Residue changes in a nanobody against a DUF1579 domain-containing protein

The target is a DUF1579 domain-containing protein from Pseudomonadota, and the sequence shown may be one domain of it: MKLLGFLEGRWSGTAPDGSIFYEAYDRPDAFTLRSRRYKDARFAEETDGSVVSLKNGQITSTWGKYVWRATGVSDGFASFEPVNAPSAFAWRRIDADTVEVTQKWTDEKGLVQSYALELRRVR

The binder is a nanobody, numbered here sequentially from its first residue, and its starting sequence is: QVQLVESGGGLVQAGGSLRLSCAASGFTLSDFTTAWYRQAPGKEREWVAAISSGDGTIKYADSVKGRFTISRDNAKNTVYLQMNSLKPEDTAVYYCYVFRYFAYWGQGTQVTVSA

Here is the predicted structure of the unmutated complex.
Amino acid sequence: MKLLGFLEGRWSGTAPDGSIFYEAYDRPDAFTLRSRRYKDARFAEETDGSVVSLKNGQITSTWGKYVWRATGVSDGFASFEPVNAPSAFAWRRIDADTVEVTQKWTDEKGLVQSYALELRRVR
Amino acid sequence: QVQLVESGGGLVQAGGSLRLSCAASGFTLSDFTTAWYRQAPGKEREWVAAISSGDGTIKYADSVKGRFTISRDNAKNTVYLQMNSLKPEDTAVYYCYVFRYFAYWGQGTQVTVSA
Repeated sequence: MKLLGFLEGRWSGTAPDGSIFYEAYDRPDAFTLRSRRYKDARFAEETDGSVVSLKNGQITSTWGKYVWRATGVSDGFASFEPVNAPSAFAWRRIDADTVEVTQKWTDEKGLVQSYALELRRVR
Repeated sequence: QVQLVESGGGLVQAGGSLRLSCAASGFTLSDFTTAWYRQAPGKEREWVAAISSGDGTIKYADSVKGRFTISRDNAKNTVYLQMNSLKPEDTAVYYCYVFRYFAYWGQGTQVTVSA
């Protein structure tokens, strides 16, 4: 879980439709990285969140009923395959203030699709 | 497999009505905020209406307020856009869109409103 410390802090991102969203990550304990999404840049009103947990040697991410399993964790990188979620995702540190989020899925024609966005640190 | 399929577009006279459907498979649609966007020729996509995950809070763009109604049928995993009092300026390709921990656009459905 230390290797996910690069995610800690407050971030903004741009959705594919051009809208801005806000997320904050913290570590409530040594086995947990908690993500919370916020209404706006004041980070005062939480809307929902997800949890990355280390348990029994396994790292999982959970958002609502959707679960992912980690496929790789290294310095500045973490990748997850879906257990029952619609897509795989990964975090990659670009620099101290920028993280890339990549999402991948298989469409109805069997073709692999991907989408990437950047999280920008908010100070 | 993830799929969003828009349907219900077509040609209609000004003042007429159409109902668009956005059917999802591979995930539960009510877990996501679902929005309708439209894109007219030569213009950027513009937001039309949205229904939020969970409580189903609904919002509309000013240009369609009072004429369009968004709704969700969880049993059918489908979101609808009822479009009434259609105007020629509503002519566009209408897209269904979801975003949260993954982002996906449907292929779009053409709506053409003739004078």

Every structure and every outcome below is computed by a structural model and none has been measured, so the effects described are plausible but unverified.

Candidate 1 carries Phe99→Pro/Tyr101→Leu, both in CDR3. It ranks far worse than the parent, which at this point is the starting design, and the parent is kept. In the parent, the binder's Phe99 sits against the target's Ala15, Pro16, Phe21 and Leu117, while Tyr101 lies on the target's Ser50 and Trp63 and bonds through its backbone to Gln103. The model finds no reliable pose for the changed binder. A likely reason is that both aromatic rings are gone from a largely nonpolar part of the interface, though the two changes cannot be separated.

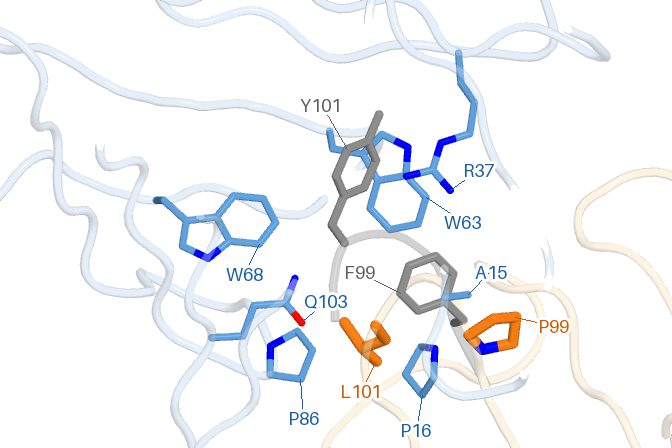
Close-up of Phe99→Pro/Tyr101→Leu laid onto the earlier design's pose, with the old side chains in gray, the new ones in orange and target residues including Ala15, Pro16, Trp63 and Gln103 in blue. The close-ups each come from a single predicted structure, whose polar contacts are dashed; the description keeps to bonds found in a majority of the models.

Candidate 2 carries Phe32→Trp in CDR1 and Tyr101→His in CDR3. It ranks about level with the parent, so the parent stays. Trp32 keeps the old contacts with the target's Trp63 and Tyr66, and adds Pro86 and a hydrogen bond to Tyr66. His101 leaves the target's Ser50 and Trp63 for Phe21, Glu23 and Arg37, hydrogen-bonding to the last two, and its backbone still bonds to Gln103. Elsewhere the binder's Phe102 trades the target's Pro86 for Phe89, and Phe99 loses Leu117. The gains and losses plausibly offset each other.

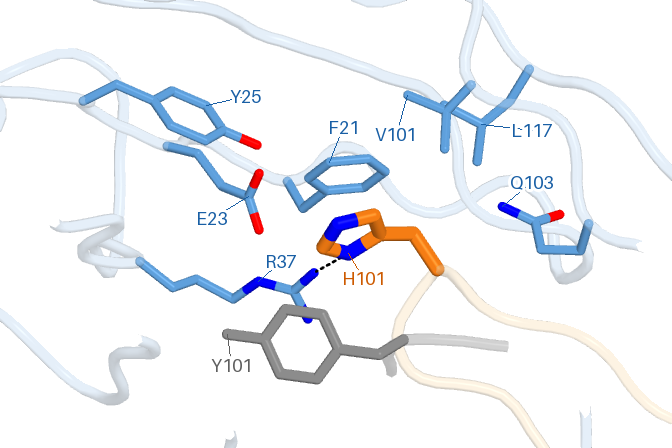
Close-up of Tyr101→His, with target residues including Phe21, Glu23, Arg37 and Gln103 drawn.

Candidate 3 carries Gly26→Asp/Phe27→Gly in CDR1 and Tyr104→Asn in CDR3. Its predicted affinity is far lower, and the parent is retained. Gly26 has no steady contact to lose, but the parent's Phe27 rests on the target's Pro86 and its Tyr104 on the target's Trp105. No trustworthy pose emerges for the new side chains. Glycine offers no side chain and asparagine a much smaller one, so lost nonpolar contact probably contributes; which change costs most is unknown.

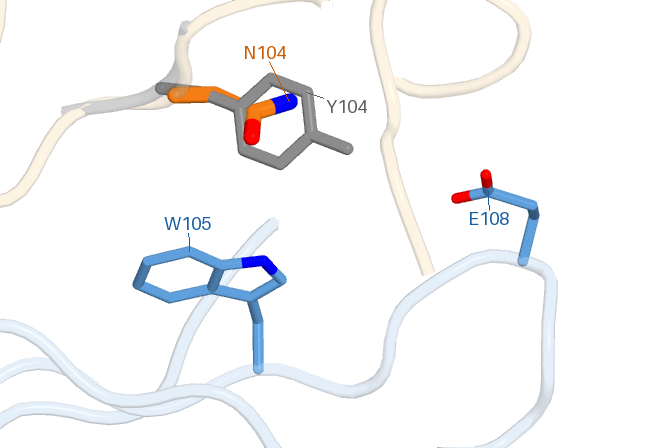
Close-up of Tyr104→Asn laid onto the earlier design's pose, with the target's Trp105 and Glu108 drawn.

Candidate 4 carries Asp31→Glu in CDR1 and Tyr101→Gly in CDR3. This pair is predicted to weaken binding, and the parent carries on. Asp31 had hydrogen-bonded to the target's Tyr66 and lain against it; Glu31 keeps the negative charge on a longer chain. Gly101 removes the side chain that had covered the target's Ser50 and Trp63, which may be the greater loss. The new pose is too uncertain to confirm this.

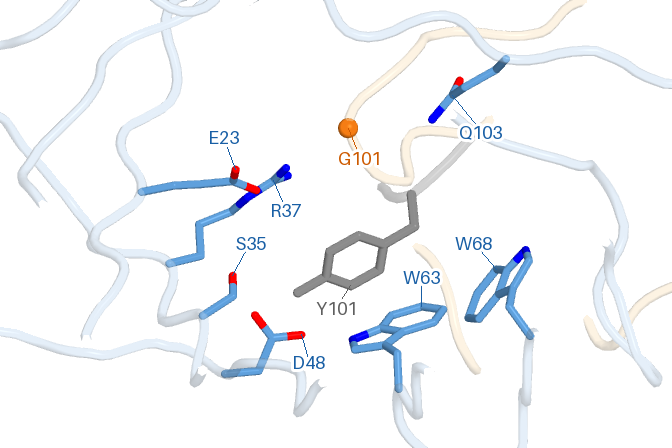
Close-up of Tyr101→Gly laid onto the earlier design's pose, with target residues including Arg37, Asp48, Trp63 and Gln103 drawn.

Candidate 5 carries Thr28→Tyr/Asp31→Val in CDR1 and Phe102→Leu in CDR3. It ranks far worse, and nothing from it is carried forward. In the parent, Thr28 hydrogen-bonds to the target's Lys65 and, through its backbone, to Tyr66; Asp31 also bonds to Tyr66, and Phe102 covers the target's Pro86. The model cannot place the three replacements dependably. Valine cannot make the side-chain hydrogen bond that aspartate made, which may be part of the cost.

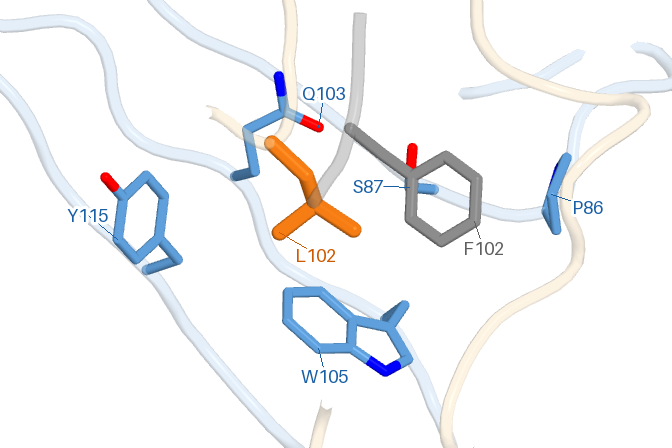
Close-up of Phe102→Leu, with target residues including Pro86, Ser87 and Trp105 drawn.

Candidate 6 carries Asp31→Ile in CDR1 and Phe102→Trp/Ala103→Phe in CDR3. Its predicted affinity falls by a large margin, so the parent remains. The parent's small Ala103 sits against the target's Tyr115 while its backbone bonds to the target's Gln103. Beside it, Phe102 touches the target's Pro86, and Asp31 reaches Tyr66. Two neighboring side chains grow at once here, and crowding is a reasonable suspicion, but the pose is unresolved and the changes came together.

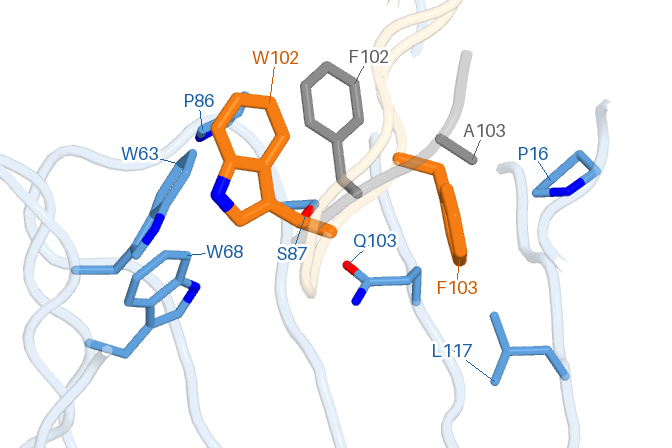
Close-up of Phe102→Trp/Ala103→Phe, with target residues including Pro16, Pro86, Gln103 and Leu117 drawn.

Candidate 7 carries Asp31→Leu in CDR1 and Tyr101→Met/Phe102→Thr in CDR3. The set ranks far worse than the parent, which is kept. At stake are Asp31's polar contact with the target's Tyr66, Tyr101's place on Ser50 and Trp63, and Phe102's contact with Pro86. Neither methionine nor threonine has an aromatic ring to put in place of the two that are lost, which may explain some of the drop. The model offers no pose firm enough to show where the new side chains go.

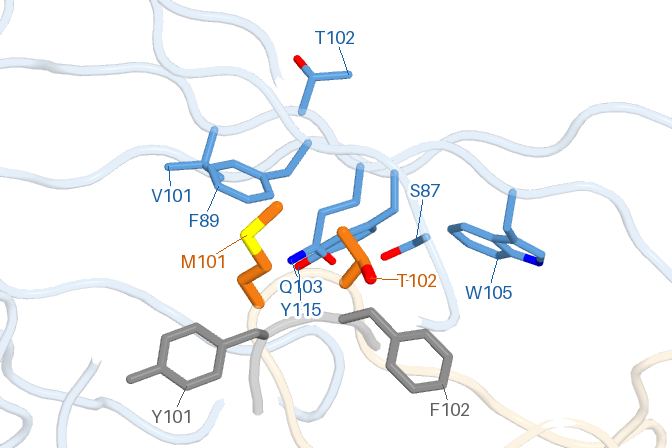
Close-up of Tyr101→Met/Phe102→Thr laid onto the earlier design's pose, with target residues including Ser87, Phe89, Gln103 and Tyr115 drawn.

Candidate 8 carries Thr28→Met/Phe32→Trp in CDR1 and Tyr101→Val in CDR3. It is predicted to weaken binding, and the parent holds its place. Phe32→Trp also appears in candidate 2, which shows no clear loss, so suspicion shifts toward the other two changes without settling on either. Met28 cannot supply the side-chain hydrogen bond that Thr28 makes to the target's Lys65, and Val101 lacks tyrosine's ring. No secure pose is available to tell these effects apart.

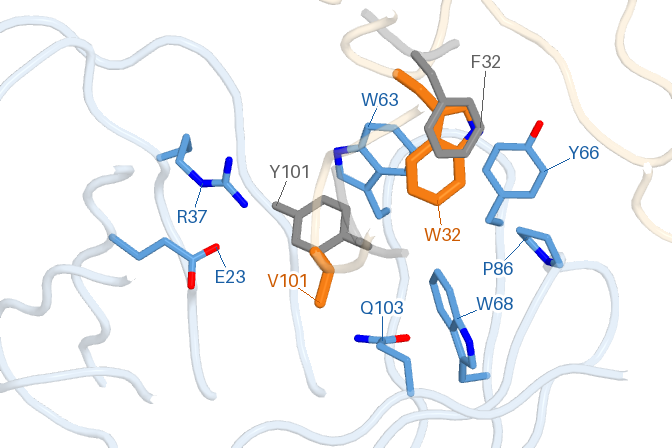
Close-up of Phe32→Trp/Tyr101→Val, with target residues including Arg37, Trp63, Tyr66 and Pro86 drawn.

Candidate 9 carries Leu29→Val in CDR1 and Phe99→Trp/Tyr104→Arg in CDR3. It ranks better and becomes the new parent, with all three changes carried forward. Residue 29 has no steady contact before or after. Trp99 stays on the target's Ala15, Pro16, Phe21 and Leu117, and Arg104 stays on the target's Trp105. Around them, the binder's Tyr101 gains the target's Arg37, Ala103 moves its backbone bond from Gln103 to Tyr115, and Tyr97 leaves Pro16. Tryptophan's larger aromatic surface may fill the nonpolar patch better, but no single change can be credited.

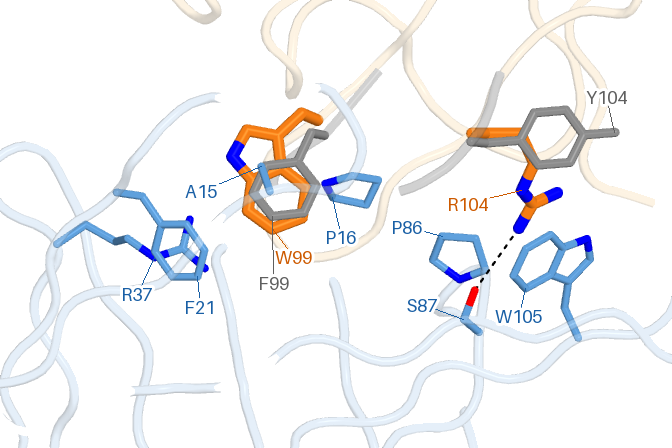
Close-up of Phe99→Trp/Tyr104→Arg, with target residues including Ala15, Pro16, Phe21 and Trp105 drawn.

Candidate 10 carries Phe27→Met/Asp31→Ser in CDR1 and Tyr97→Glu in CDR3. It ranks far worse than the new parent, which stays. There, Asp31 forms a salt bridge with the target's Lys65 and a hydrogen bond to Tyr66, while Tyr97 hydrogen-bonds to the backbone of the target's Asp17; Phe27 makes only slight contact with Tyr66. Glu97 would bring a negative charge close to Asp17, and repulsion between them is a plausible part of the loss. The modelled pose is not reliable enough to check.

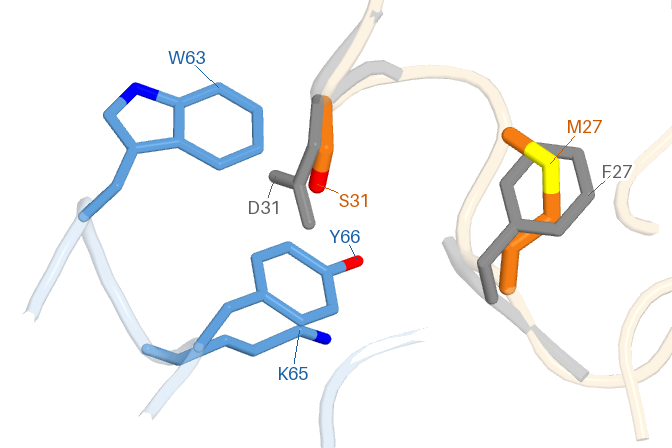
Close-up of Phe27→Met/Asp31→Ser laid onto the earlier design's pose, with the target's Trp63, Lys65 and Tyr66 drawn.

Candidate 11 carries Val29→Leu/Asp31→Ile in CDR1 and Arg104→Tyr in CDR3, so positions 29 and 104 return to their starting residues. Predicted affinity is far lower, and the parent is unchanged. Val29 touches nothing steadily, whereas Asp31 pairs with the target's Lys65 and Arg104 lies on the target's Trp105. Isoleucine has no charge to offer Lys65, which may matter here. With the pose unsettled, the share belonging to Arg104→Tyr stays open.

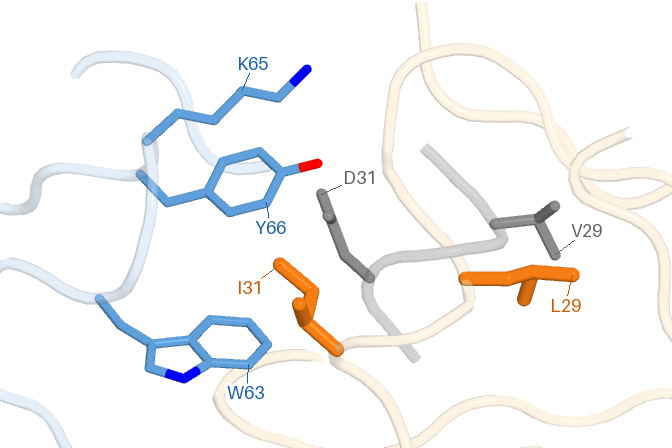
Close-up of Val29→Leu/Asp31→Ile, with the target's Trp63, Lys65 and Tyr66 drawn.

Candidate 12 carries Phe27→Tyr in CDR1 and Tyr101→Phe/Ala103→Phe in CDR3. It ranks worse, and the parent is kept, even though the changed side chains touch more of the target. Tyr27 now lies on the target's Tyr66 and Pro86, Phe101 holds its old contacts and adds Asp48, and Phe103 adds Gln103. The losses fall around the target's Asp17: the binder's Tyr37 gives up its hydrogen bond there, and Tyr97 and Trp105 move off it. The bulk of Phe103 may disturb this neighborhood, though the combination does not prove it.

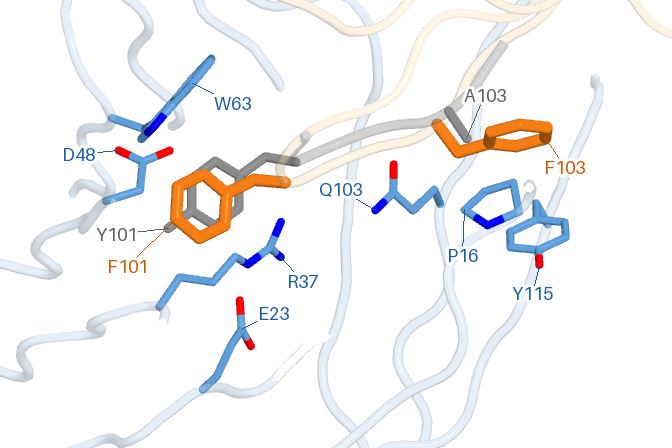
Close-up of Tyr101→Phe/Ala103→Phe, with target residues including Pro16, Arg37, Trp63 and Tyr115 drawn.

Candidate 13 carries Thr28→Asp in CDR1 and Tyr97→Phe/Tyr101→Trp in CDR3. The model expects weaker binding, and the parent stays in place. Asp28 loses the hydrogen bond to the target's Lys65 and only grazes Tyr66. Phe97 drops the bond to the backbone of Asp17 and settles on the target's Pro16 and Tyr115, as expected of a side chain without a hydroxyl group. Trp101 keeps its predecessor's contacts and adds the target's Ser35 and Asp48, yet the whole still ranks lower.

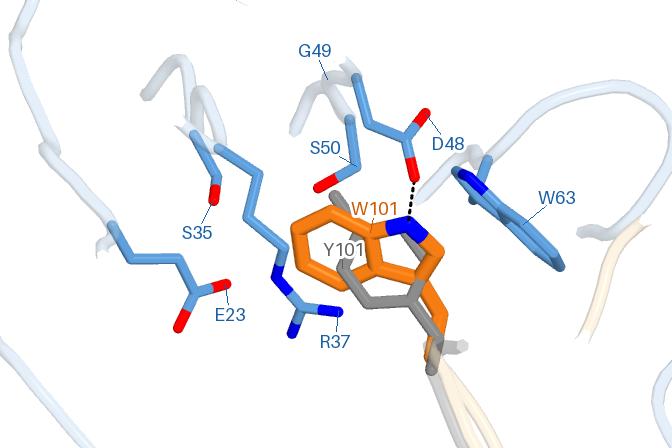
Close-up of Tyr101→Trp, with target residues including Ser35, Arg37, Asp48 and Trp63 drawn.

Candidate 14 carries Asp31→Ile in CDR1 and Trp99→Ile/Tyr101→Leu in CDR3. It ranks far worse, leaving the parent as it was. Trp99 had covered the target's Ala15, Pro16, Phe21 and Leu117, and Tyr101 had spanned Arg37, Gly49, Ser50 and Trp63. Isoleucine and leucine are nonpolar but smaller and not aromatic, so they probably cover less of this surface. Asp31's salt bridge with Lys65 is also at risk, and no firm pose separates the three.

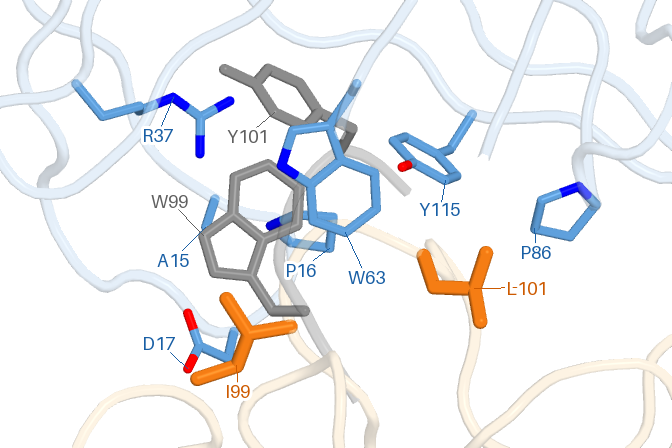
Close-up of Trp99→Ile/Tyr101→Leu laid onto the earlier design's pose, with target residues including Ala15, Pro16, Arg37 and Trp63 drawn.

Candidate 15 carries Trp99→Phe/Arg104→Tyr, which puts both CDR3 positions back to their starting residues while Val29 remains. It ranks far worse, and the parent is retained. Phe99 touches the same four target residues as Trp99, and Tyr104 keeps the target's Trp105 and adds Pro86. Nearby, the binder's Tyr37 loses its hydrogen bond to Asp17, Tyr97 leaves Asp17 and Tyr101 leaves Arg37. Phenylalanine's smaller ring may hold this region less well. The result suggests that Trp99 and Arg104 matter as a pair, without dividing the credit.

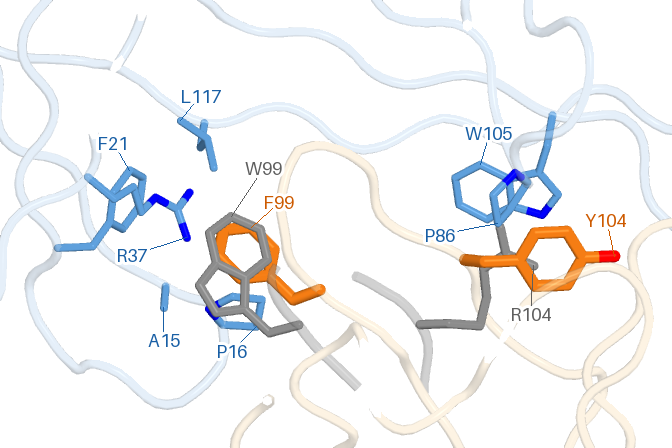
Close-up of Trp99→Phe/Arg104→Tyr, with target residues including Phe21, Arg37, Pro86 and Trp105 drawn.

Candidate 16 carries Thr34→Asn in CDR1 and Ser53→Ala/Gly54→Asp in CDR2. It ranks better and becomes the parent, carrying all three changes forward. Positions 34 and 53 have no steady target contact before or after. Asp54 newly rests on the target's Thr47, which glycine, having no side chain, could not do in the same way. The binder's Arg100 also gains a hydrogen bond to the backbone of Thr47, and both Arg100 and Tyr101 now touch Asp48. Asp54 is the likeliest contributor, but it is not isolated.

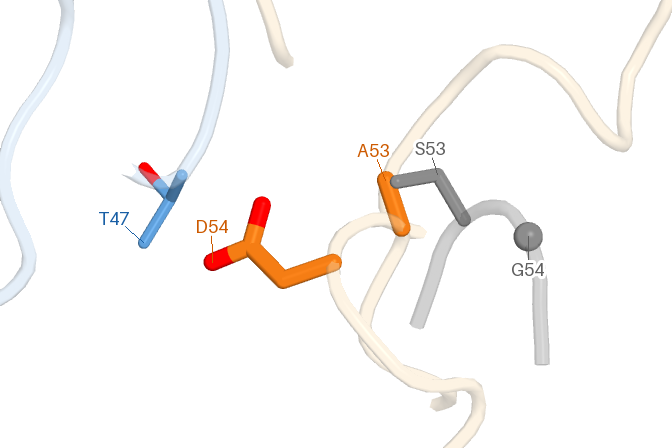
Close-up of Ser53→Ala/Gly54→Asp, with the old binder laid onto the new pose and the target's Thr47 drawn.

Candidate 17 carries Phe27→Leu/Phe32→Met, both in CDR1. It ranks far better and becomes the parent, with both changes kept. The direct contacts do not explain this: Leu27 barely meets the target's Tyr66, Met32 has no steady contact, and the hydrogen bonds to Tyr66 from Asp31 and from the backbone of Thr28 disappear. In CDR3, however, Tyr101 and Phe102 now reach Tyr66, and Trp99 adds Arg37. Smaller or more flexible CDR1 side chains may leave room for CDR3 on Tyr66.

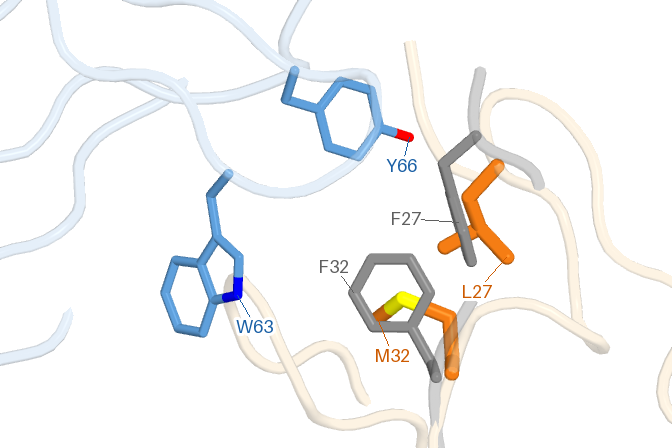
Close-up of Phe27→Leu/Phe32→Met, with the target's Trp63 and Tyr66 drawn.

Candidate 18 carries Leu27→Phe in CDR1, Asp54→Ser in CDR2 and Arg104→Tyr in CDR3. It ranks far worse, and the parent stays. The whole pose shifts. Phe27 returns to the target's Tyr66 while Tyr101 leaves it, Ser54 loses Thr47, and Tyr104 lies on Pro86 and Trp105 without the hydrogen bond that Arg104 makes to the backbone of Pro86. Losing arginine's long, charged side chain may hurt, but the three changes share the blame.

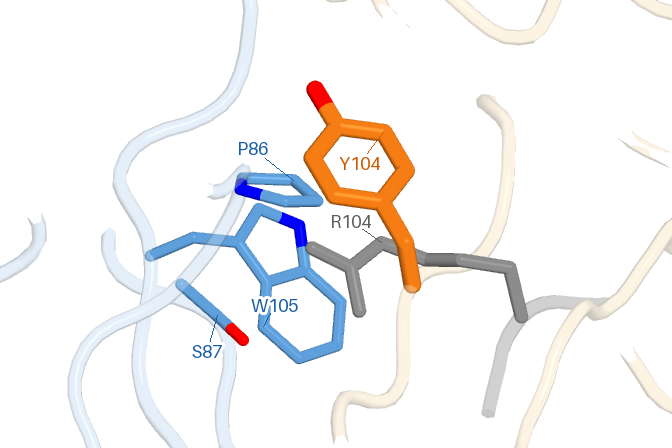
Close-up of Arg104→Tyr, with the target's Pro86, Ser87 and Trp105 drawn.

Candidate 19 carries Asp55→Glu in CDR2 and Trp99→Met/Ala103→Phe in CDR3. Its predicted affinity is far lower, so the parent is kept. Asp55 has no steady contact, but Trp99 lies on the target's Ala15, Pro16, Phe21, Arg37 and Leu117, and Ala103 fits against Pro16 and Tyr115. Replacing a large aromatic side chain with a flexible one, next to a small residue made bulky, plausibly upsets this packing. The pose is too uncertain to say more.

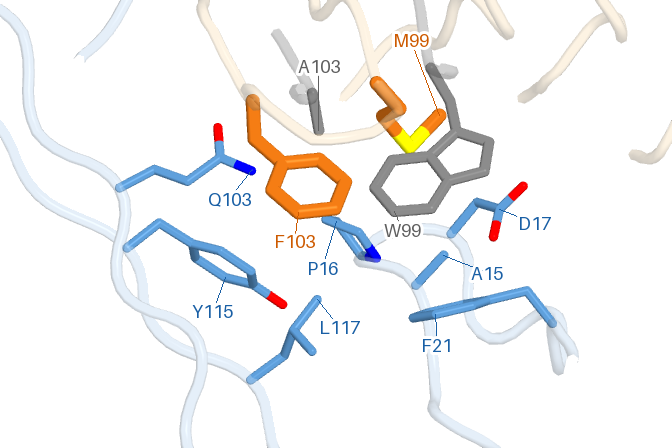
Close-up of Trp99→Met/Ala103→Phe, with target residues including Ala15, Pro16, Phe21 and Tyr115 drawn.

The overall best is candidate 17, which ranks far better than the starting design and combines Phe27→Leu, Leu29→Val, Phe32→Met, Thr34→Asn, Ser53→Ala, Gly54→Asp, Phe99→Trp and Tyr104→Arg: QVQLVESGGGLVQAGGSLRLSCAASGLTVSDMTNAWYRQAPGKEREWVAAISADDGTIKYADSVKGRFTISRDNAKNTVYLQMNSLKPEDTAVYYCYVWRYFARWGQGTQVTVSA

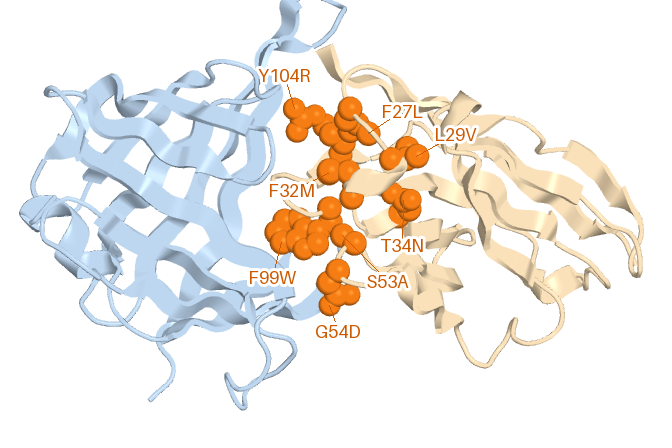
The whole final complex, with the target in pale blue, the binder in pale orange and the side chains that differ from the start as orange spheres.

What this target wants from a binder, as far as the predictions show, is a CDR3 that carries most of the interface. At position 99 they favor a large aromatic residue, best as tryptophan, against the target's Ala15, Pro16, Phe21 and Leu117; every set with proline, isoleucine or methionine there ranks far worse. At 101 they favor tyrosine, which ends on the target's Trp63 and Tyr66. Histidine is tolerated in one pairing, while no set with another replacement does better. Phenylalanine at 102, on Tyr66 and Pro86, is also best left alone, though its replacements were only tried in company.

Position 103 favors a small residue: alanine fits against Pro16 and Tyr115, and all three sets with phenylalanine lose. Position 104 favors arginine, which lies on the target's Trp105 and bonds to the backbone of Pro86, although its benefit is never separated from that of its partners. Tyrosine at 97 suits Asp17 through its hydroxyl group, and a negative charge there looks unwise. Arg100, never varied, forms a salt bridge with the target's Asp48.

The CDR1 and CDR2 loops play a supporting part. Thr28 hydrogen-bonds to Lys65, and none of its replacements helps. Asp54 adds contact with Thr47. Leucine at 27 and methionine at 32 are favored as a pair, apparently by what they allow CDR3 to do. Asp31 is less clear: all seven sets that change it rank lower, yet the best design no longer shows its contact with Tyr66, so keeping it is the cautious choice. Overall, the predictions advise against trading the CDR3 aromatics for small or flexible side chains, adding bulk at 103, or judging a change by its own contacts alone.